# Fitting a nanobody to a helical protein surface

The surface this nanobody covers is mostly helical, mixing aliphatic and aromatic side chains with polar ones and an arginine. It belongs to an AMP-dependent synthetase/ligase domain-containing protein from Planctomycetota, of which our target may be a single domain.

Target sequence: MPSDLEQVRTIKSQTLAIIAELTANPKPTYYIDGQTVSWNDYLTNLQATVDWCERKLAGEEPFEIHSQGMT

Starting binder: EVQLQASGGGLVQAGGSLRLSCAASRSISKILRDGWYRQAPGKQRELVASIFSIGILDYPDSVKGRFAISRDNAENTVYLQMNSLKPEDTAVYYCNTELMNGEQFWGQGTQVTVSS

Here is the predicted structure of the unmutated complex.
Amino acid sequence: MPSDLEQVRTIKSQTLAIIAELTANPKPTYYIDGQTVSWNDYLTNLQATVDWCERKLAGEEPFEIHSQGMT
Amino acid sequence: EVQLQASGGGLVQAGGSLRLSCAASRSISKILRDGWYRQAPGKQRELVASIFSIGILDYPDSVKGRFAISRDNAENTVYLQMNSLKPEDTAVYYCNTELMNGEQFWGQGTQVTVSS
């Protein structure tokens, strides 16, 4: 669905914007989804989310017929 | 070994509400995202809500504004609040947790039936 790809691109863009803010104005801890997380853990989670988005976008390109189960 | 248990389904009239729960057998570290999927007979499974560990929420247009995903880390439980239910929401709903390392856990389904 075009809206699914559009949603993934939006998530990636939002996540990259948060990474930019995190690196420019670091704090020792953040309050995310009811939990306190360290700067390092938050950055790790943000990077993993970008990687997830990139995997989804790669699977939706014209080469979507390539192998399933990609890492 | 983590096991996910989905519950809260049932029969409800159109316009009604249900709240689904997905309880993990123990706390899970390094979660990337939790999600809810649904599958109606003869159709492919579709994503209906995601919550990422960074706090971002994602919904397809078909449920946006009606469904809300949330997580209670103290109870190791993920919820799906479903409001303004329509007959087309009738499906088996499955919960899923994906870890940073790519490992995934799936719950057994819970049936939601919306009558007119």

Every structure and outcome here is a computed prediction, with no laboratory measurement behind it. Residues are numbered sequentially along each chain, rather than by an antibody scheme. Mutations are always in the binder, and each candidate is built from, and compared with, the best design so far.

At the start, the binder's three recognition loops all meet the target: CDR1 through Leu32 and Arg33, CDR2 through Phe52, Ile54, Ile56, Asp58 and Tyr59, and CDR3 through Glu98 and Met100.

(1) Is binding diminished by Ile54Gln with Asp58Arg? Prediction: yes, greatly. Binder Ile54 normally nestles among the target's Thr15, Tyr42, Asn45, Leu46 and Thr49, while binder Asp58 rests against target Ile11. The candidate cannot be placed reliably. A polar amide may suit that pocket poorly, but the charge reversal could also be responsible.

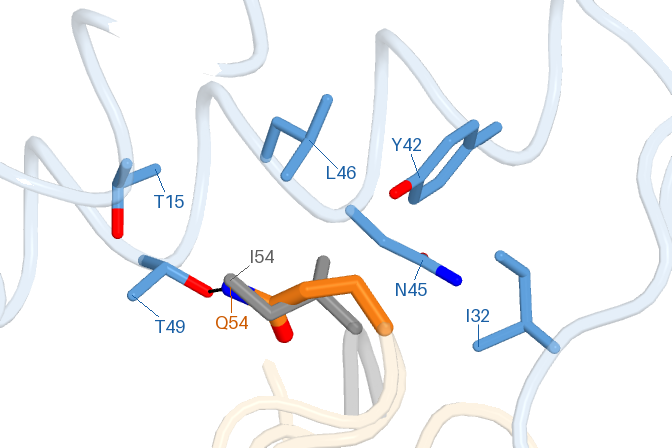
Ile54Gln near target Thr15, Tyr42, Asn45, Leu46 and Thr49, with the old side chain gray, the new one orange and target residues blue. Only one of the repeated predictions is pictured each time, with dashes for its possible hydrogen bonds; a bond that most other predictions lack is treated as absent in the text.

(2) Would Phe52Asp hurt the binder's grip? Prediction: yes, severely. The binder's phenylalanine spans target Ile11, Thr49 and Trp52, and with aspartate no dependable arrangement emerges. A short, charged group probably cannot cover this largely nonpolar patch and is costly to bury.

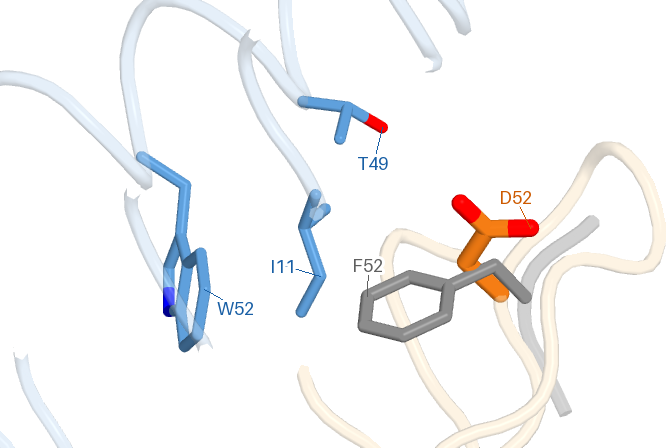
Phe52Asp with target Ile11, Thr49 and Trp52.

(3) Is Ser53Gly with Ile54Leu a gain or a loss for binding? Prediction: a large loss. Binder Ser53 only grazes target Ile32 and Asn45, while binder Ile54 fills the neighboring pocket. After the mutations, the docking is uncertain. Glycine may loosen the loop, or leucine's different branching may fit badly.

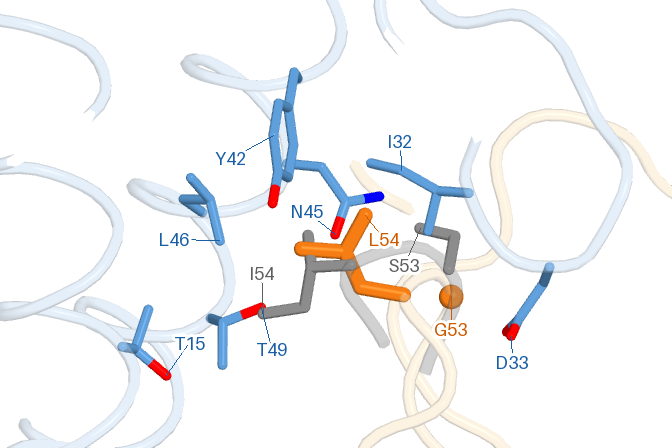
Ser53Gly and Ile54Leu near target Ile32, Tyr42, Asn45, Leu46 and Thr49.

(4) Does Arg33Gly diminish binding? Prediction: no, it enhances it. The binder gives up the arginine's contact with target Trp52 and shifts position. Its Leu47 and Ile54 gain backbone hydrogen bonds to target Asp4 and Tyr42, respectively, and its Ile56 meets target Gln14. Removing a long side chain may let the rest settle more comfortably. This becomes the best design so far.

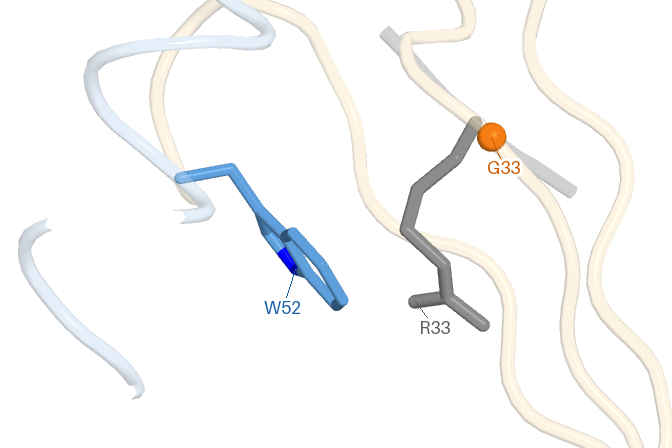
Arg33Gly beside target Trp52.

(5) Would Gly55Glu weaken the hold on the target? Prediction: yes, by a lot. Where the binder's glycine skims target Ile32, glutamate presses against target Ile32 and Asp33 and hydrogen bonds to the latter's backbone. But the binder moves, and its Ile54 loses the hydrogen bond to target Tyr42. The added contacts may come at the price of a strained loop.

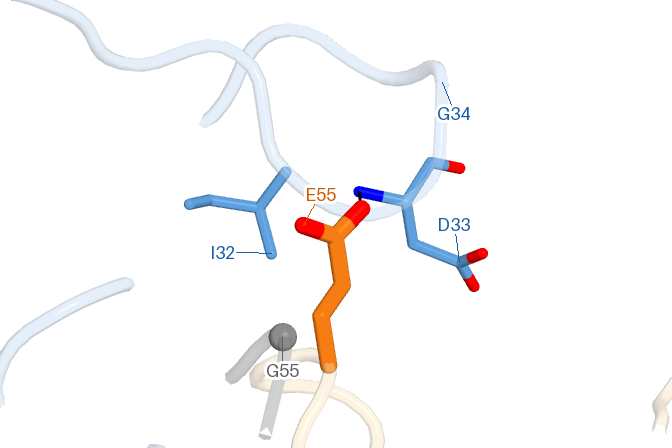
Gly55Glu with target Ile32, Asp33 and Gly34.

(6) Does binding gain or lose from Leu32His with Asp58Thr? Prediction: it loses heavily. Binder Leu32 lies against target Ala48, Thr49 and Trp52, and binder Asp58 now hydrogen bonds to target Gln7 besides touching target Ile11. The candidate finds no convincing placement. Histidine may be too polar for leucine's patch, though neither mutation is tested alone.

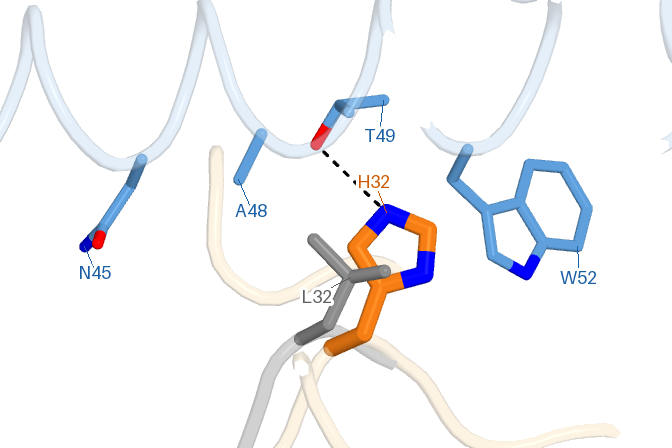
Leu32His with target Asn45, Ala48, Thr49 and Trp52.

(7) Is binding reduced in the Ile54His candidate? Prediction: yes, sharply. Histidine still touches target Tyr42, Leu46 and Thr49, even hydrogen bonding to that threonine. However, it loses isoleucine's contacts with target Thr15 and Asn45, along with the backbone bond to target Tyr42. A flat, polar ring apparently fills this pocket less well than a branched hydrocarbon.

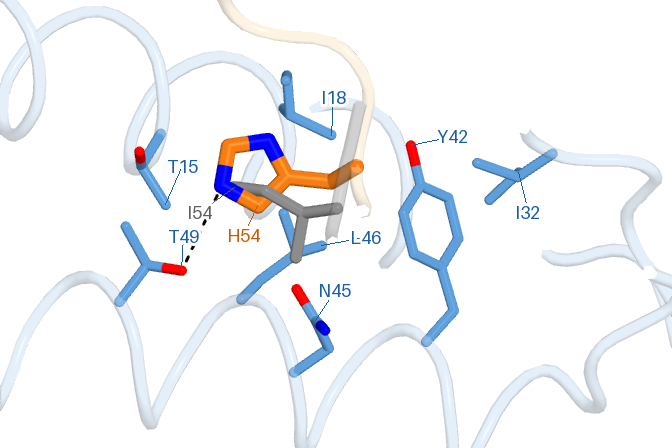
Ile54His among target Thr15, Tyr42, Asn45, Leu46 and Thr49.

(8) Would Ile31Pro with Asp58Asn hurt the grip? Prediction: no, it would improve it. Binder position 31 has no lasting target contact either way. Binder Asn58 trades aspartate's hydrogen bond to target Gln7 for close packing and stays against target Ile11. In the binder's framework, Gln44 and Glu46 reach target Met1, and Leu47 adds a backbone bond to target Gln7. Either mutation could be responsible, and both carry forward.

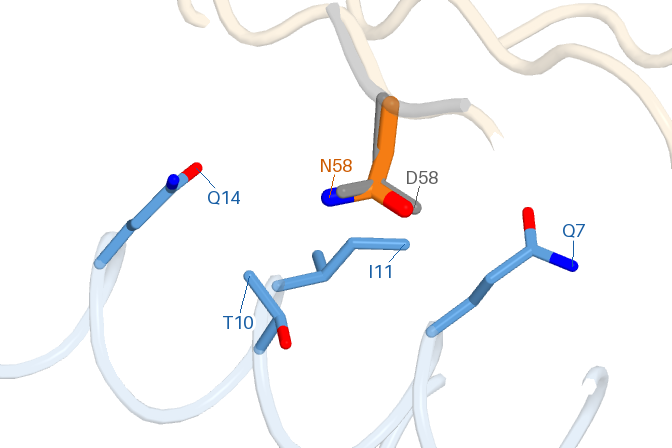
Asp58Asn with target Gln7, Thr10, Ile11 and Gln14.

(9) Is Phe52Leu with Ile56Ala a gain or a loss? Prediction: a substantial loss. Leucine keeps phenylalanine's contact with target Trp52 but misses target Ile11 and Thr49. Alanine touches target Ile11 in place of isoleucine's target partners Gln14, Thr15 and Ile18. The binder shifts, and its framework releases target Met1. Shrinking both side chains probably leaves too little hydrophobic coverage.

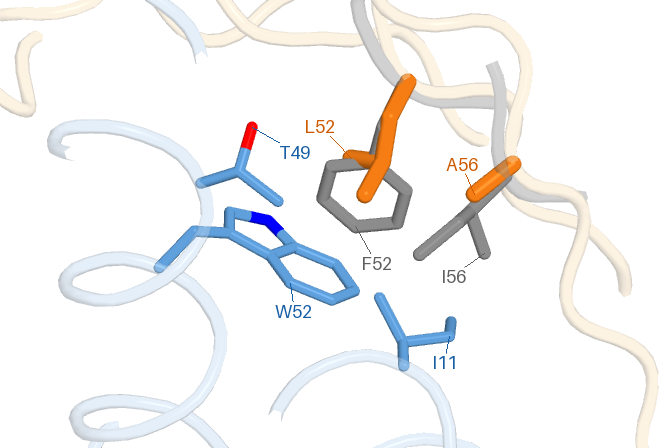
Phe52Leu and Ile56Ala with target Ile11, Thr49 and Trp52, the old binder overlaid on the new pose.

(10) Is binding diminished by Pro31Ile with Ser53Val? Prediction: no, it is enhanced. The binder's restored Ile31 still has no steady partner, while Val53 sits against target Asn45, which serine only brushed. Binder Arg45 and Trp106 pick up target Phe63, although binder Ile54 loses its backbone bond and Met100 sheds some packing. Valine's added bulk plausibly helps, but its effect is not isolated. Both mutations enter the best design so far.

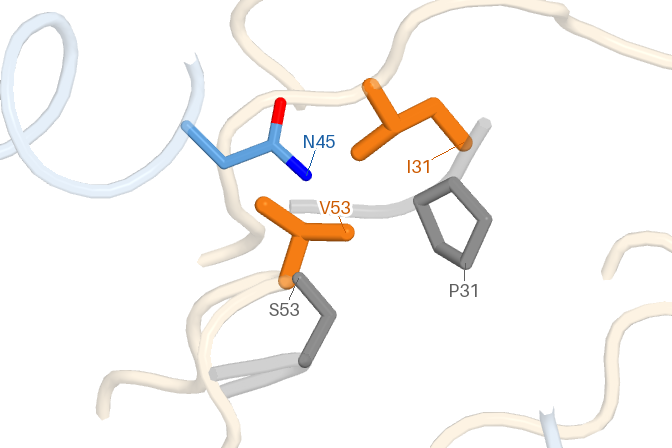
Pro31Ile and Ser53Val with target Asn45.

(11) Would Leu32Arg with Gly102Arg loosen the grip? Prediction: yes, considerably. Binder Arg32 retains leucine's partners and adds a backbone bond to target Asn45. Binder Arg102, replacing a glycine that hardly reaches the target, forms a salt bridge with target Asp51. Yet both arginines sit near the target's positive Arg55, and the binder shifts. Repulsion may outweigh the new bonds.

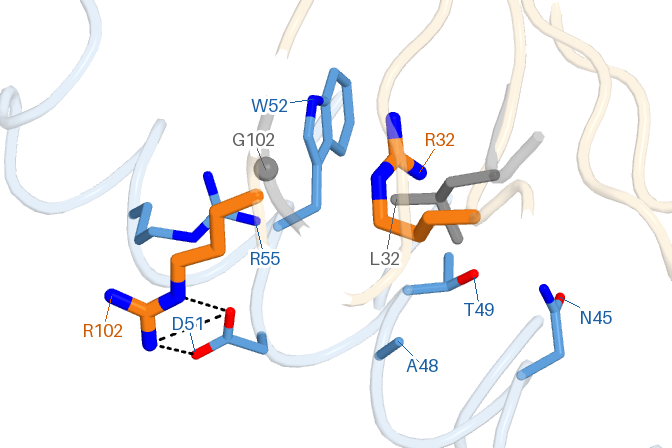
Leu32Arg and Gly102Arg near target Asn45, Asp51, Trp52 and Arg55.

(12) Does Met100Arg with Glu103Arg count as a gain or a loss? Prediction: seemingly neither, a wash. Methionine's packing against target Asn45 becomes a hydrogen bond, with an added contact to target Thr44. Binder position 103 remains without a stable partner. These sites appear to tolerate positive charge, but neither mutation is kept.

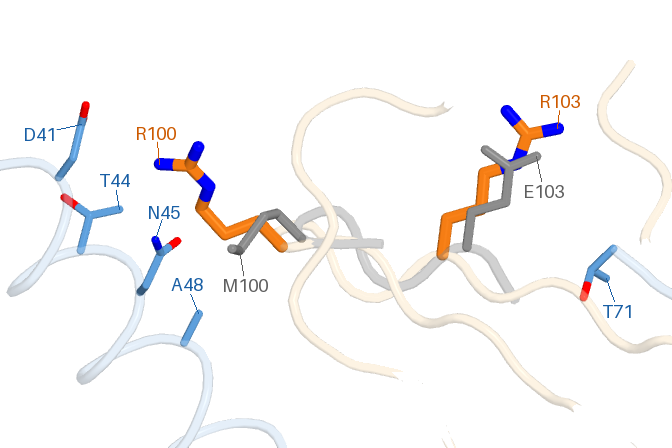
Met100Arg and Glu103Arg with target Asp41, Thr44, Asn45 and Ala48.

(13) Does Leu32Ile reduce binding? Prediction: yes, it does. Isoleucine touches the same target residues, Ala48, Thr49 and Trp52, but the binder repositions. Its Glu98 gains a salt bridge to target Lys56, while framework contacts with target Met1 and Phe63 are lost. Branching closer to the backbone may be enough to disturb the wider fit.

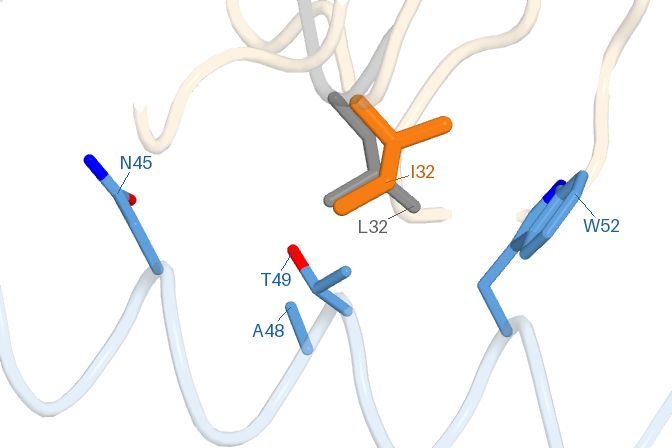
Leu32Ile with target Asn45, Ala48, Thr49 and Trp52.

(14) Would Gly33Ile with Val53Ser hurt the binder's hold? Prediction: yes, badly. Isoleucine reaches target Trp52, which glycine does not, while serine gives up valine's firm contact with target Asn45. The binder moves and loses framework contacts with target Met1 and Phe63. Bulk at binder position 33 may again be unwelcome, though the serine could share the blame.

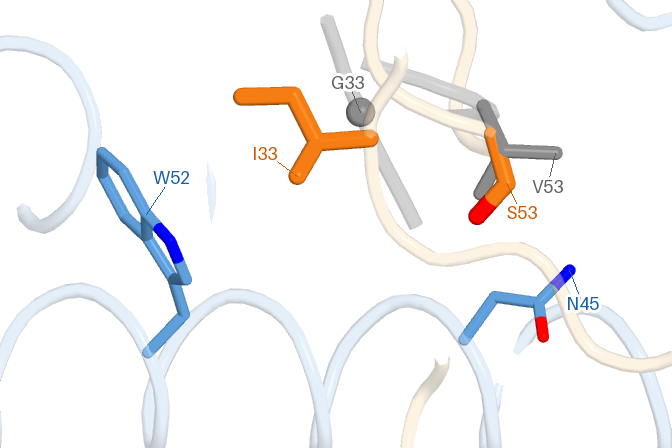
Gly33Ile and Val53Ser with target Asn45 and Trp52.

(15) Is Glu98Gln a gain or a loss for binding? Prediction: a major loss. The binder's glutamate hydrogen bonds to target Trp52 and forms a salt bridge with target Arg55. With glutamine, the complex has no trustworthy geometry. Because the two side chains are similar in size, the missing negative charge is the likely cause.

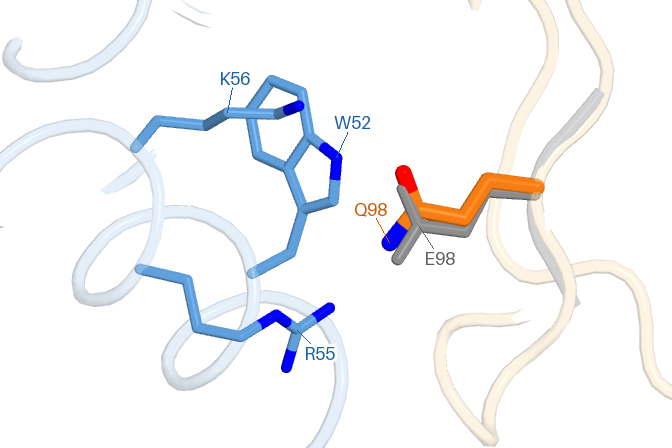
Glu98Gln laid onto the earlier design's pose, with target Trp52, Arg55 and Lys56.

(16) Is binding diminished by Gly55Ala? Prediction: yes, greatly. Glycine lightly brushes target Ile32 and Asp33, and alanine only the former. Some contacts appear elsewhere, while the binder's Gln44 and Glu46 leave target Met1. These changes do not explain so large a drop; the loop may need backbone angles that glycine adopts most easily.

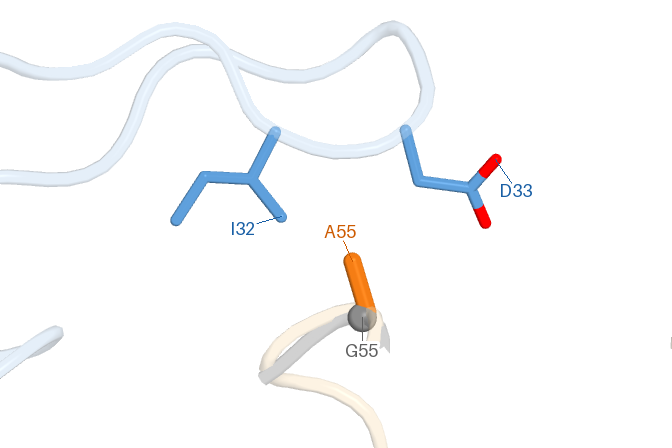
Gly55Ala beside target Ile32 and Asp33.

(17) Would Gly55Lys with Glu98Trp weaken the grip? Prediction: yes, drastically. The binder loses both the glycine near target Ile32 and the glutamate that engages target Trp52 and Arg55, and it can no longer be positioned with confidence. Both sites are sensitive when changed alone, so either could account for this.

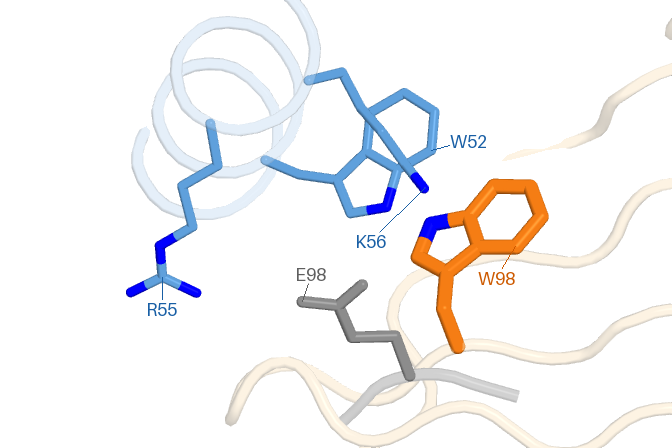
Glu98Trp with target Trp52, Arg55 and Lys56.

(18) Does binding gain or lose from Leu32Ile with Phe52Val? Prediction: it loses a great deal. Binder position 32 keeps target Thr49 and Trp52 but drops target Ala48. Valine scarcely reaches target Ile11 and Thr49 and lacks phenylalanine's contact with the tryptophan. The binder shifts as well. Valine is probably too short, though Leu32Ile is already unfavorable alone.

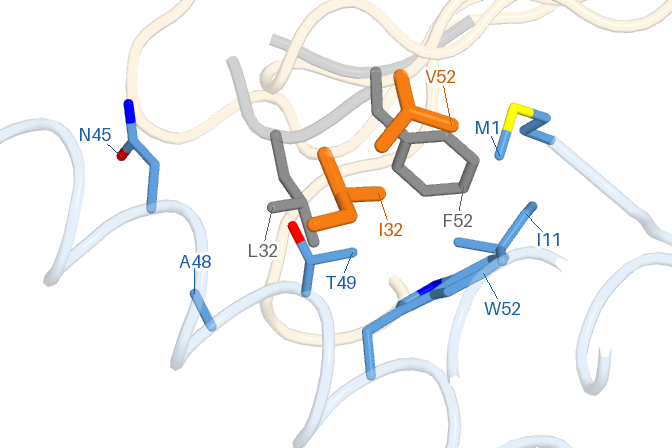
Leu32Ile and Phe52Val near target Ile11, Ala48, Thr49 and Trp52.

(19) Is binding reduced in the Ile54Thr candidate? Prediction: yes, it is weaker. Threonine holds on to target Tyr42, Asn45 and Leu46 but loses target Thr15 and Thr49, and binder Trp106 leaves target Phe63. It branches like isoleucine but is smaller and more polar, so it likely fills the pocket only partly.

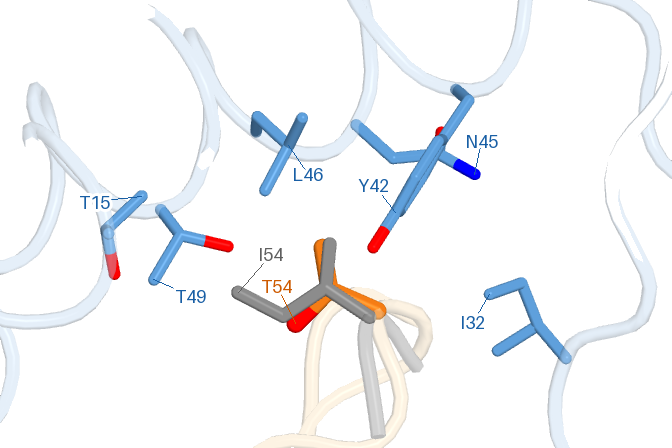
Ile54Thr among target Thr15, Tyr42, Asn45, Leu46 and Thr49.

The best design overall is candidate 10, predicted to bind far better than the starting nanobody and with a confidently modelled interface. It carries Arg33Gly, Ser53Val and Asp58Asn, position 31 having returned to isoleucine.

Final binder: EVQLQASGGGLVQAGGSLRLSCAASRSISKILGDGWYRQAPGKQRELVASIFVIGILNYPDSVKGRFAISRDNAENTVYLQMNSLKPEDTAVYYCNTELMNGEQFWGQGTQVTVSS

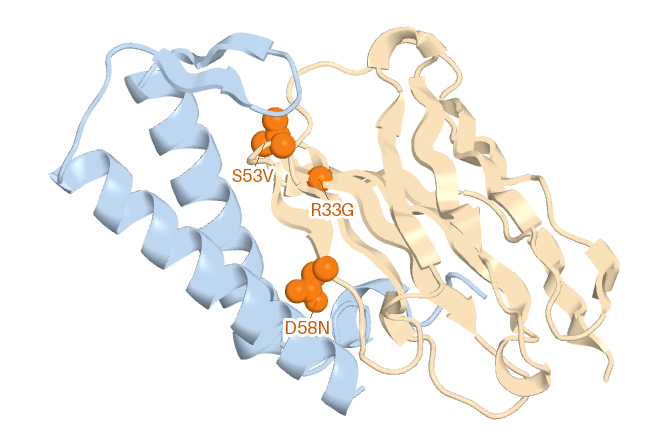
The final complex, with the target pale blue, the binder pale orange and side chains that differ from the start as orange spheres.

What does this target want from a binder? The predictions favor a closely fitted hydrophobic center: binder Leu32 and aromatic Phe52 against target Thr49 and Trp52, binder Ile54 in the pocket by target Tyr42 and Leu46, and binder Ile56 along target Gln14, Thr15 and Ile18. Beside that center, they favor a negative Glu98 on the binder facing target Arg55, and glycine at binder positions 33 and 55. Binder Val53 and Asn58 belong to the preferred combination, though neither is tested alone, as do framework contacts with target Met1, Asp4, Gln7 and Phe63.

The predictions argue against smaller, more polar or differently branched residues in the center, against the side chains tried at those two glycines, and probably against positive charge near target Arg55. An extra hydrogen bond or salt bridge is not expected to make up for disturbing the overall fit.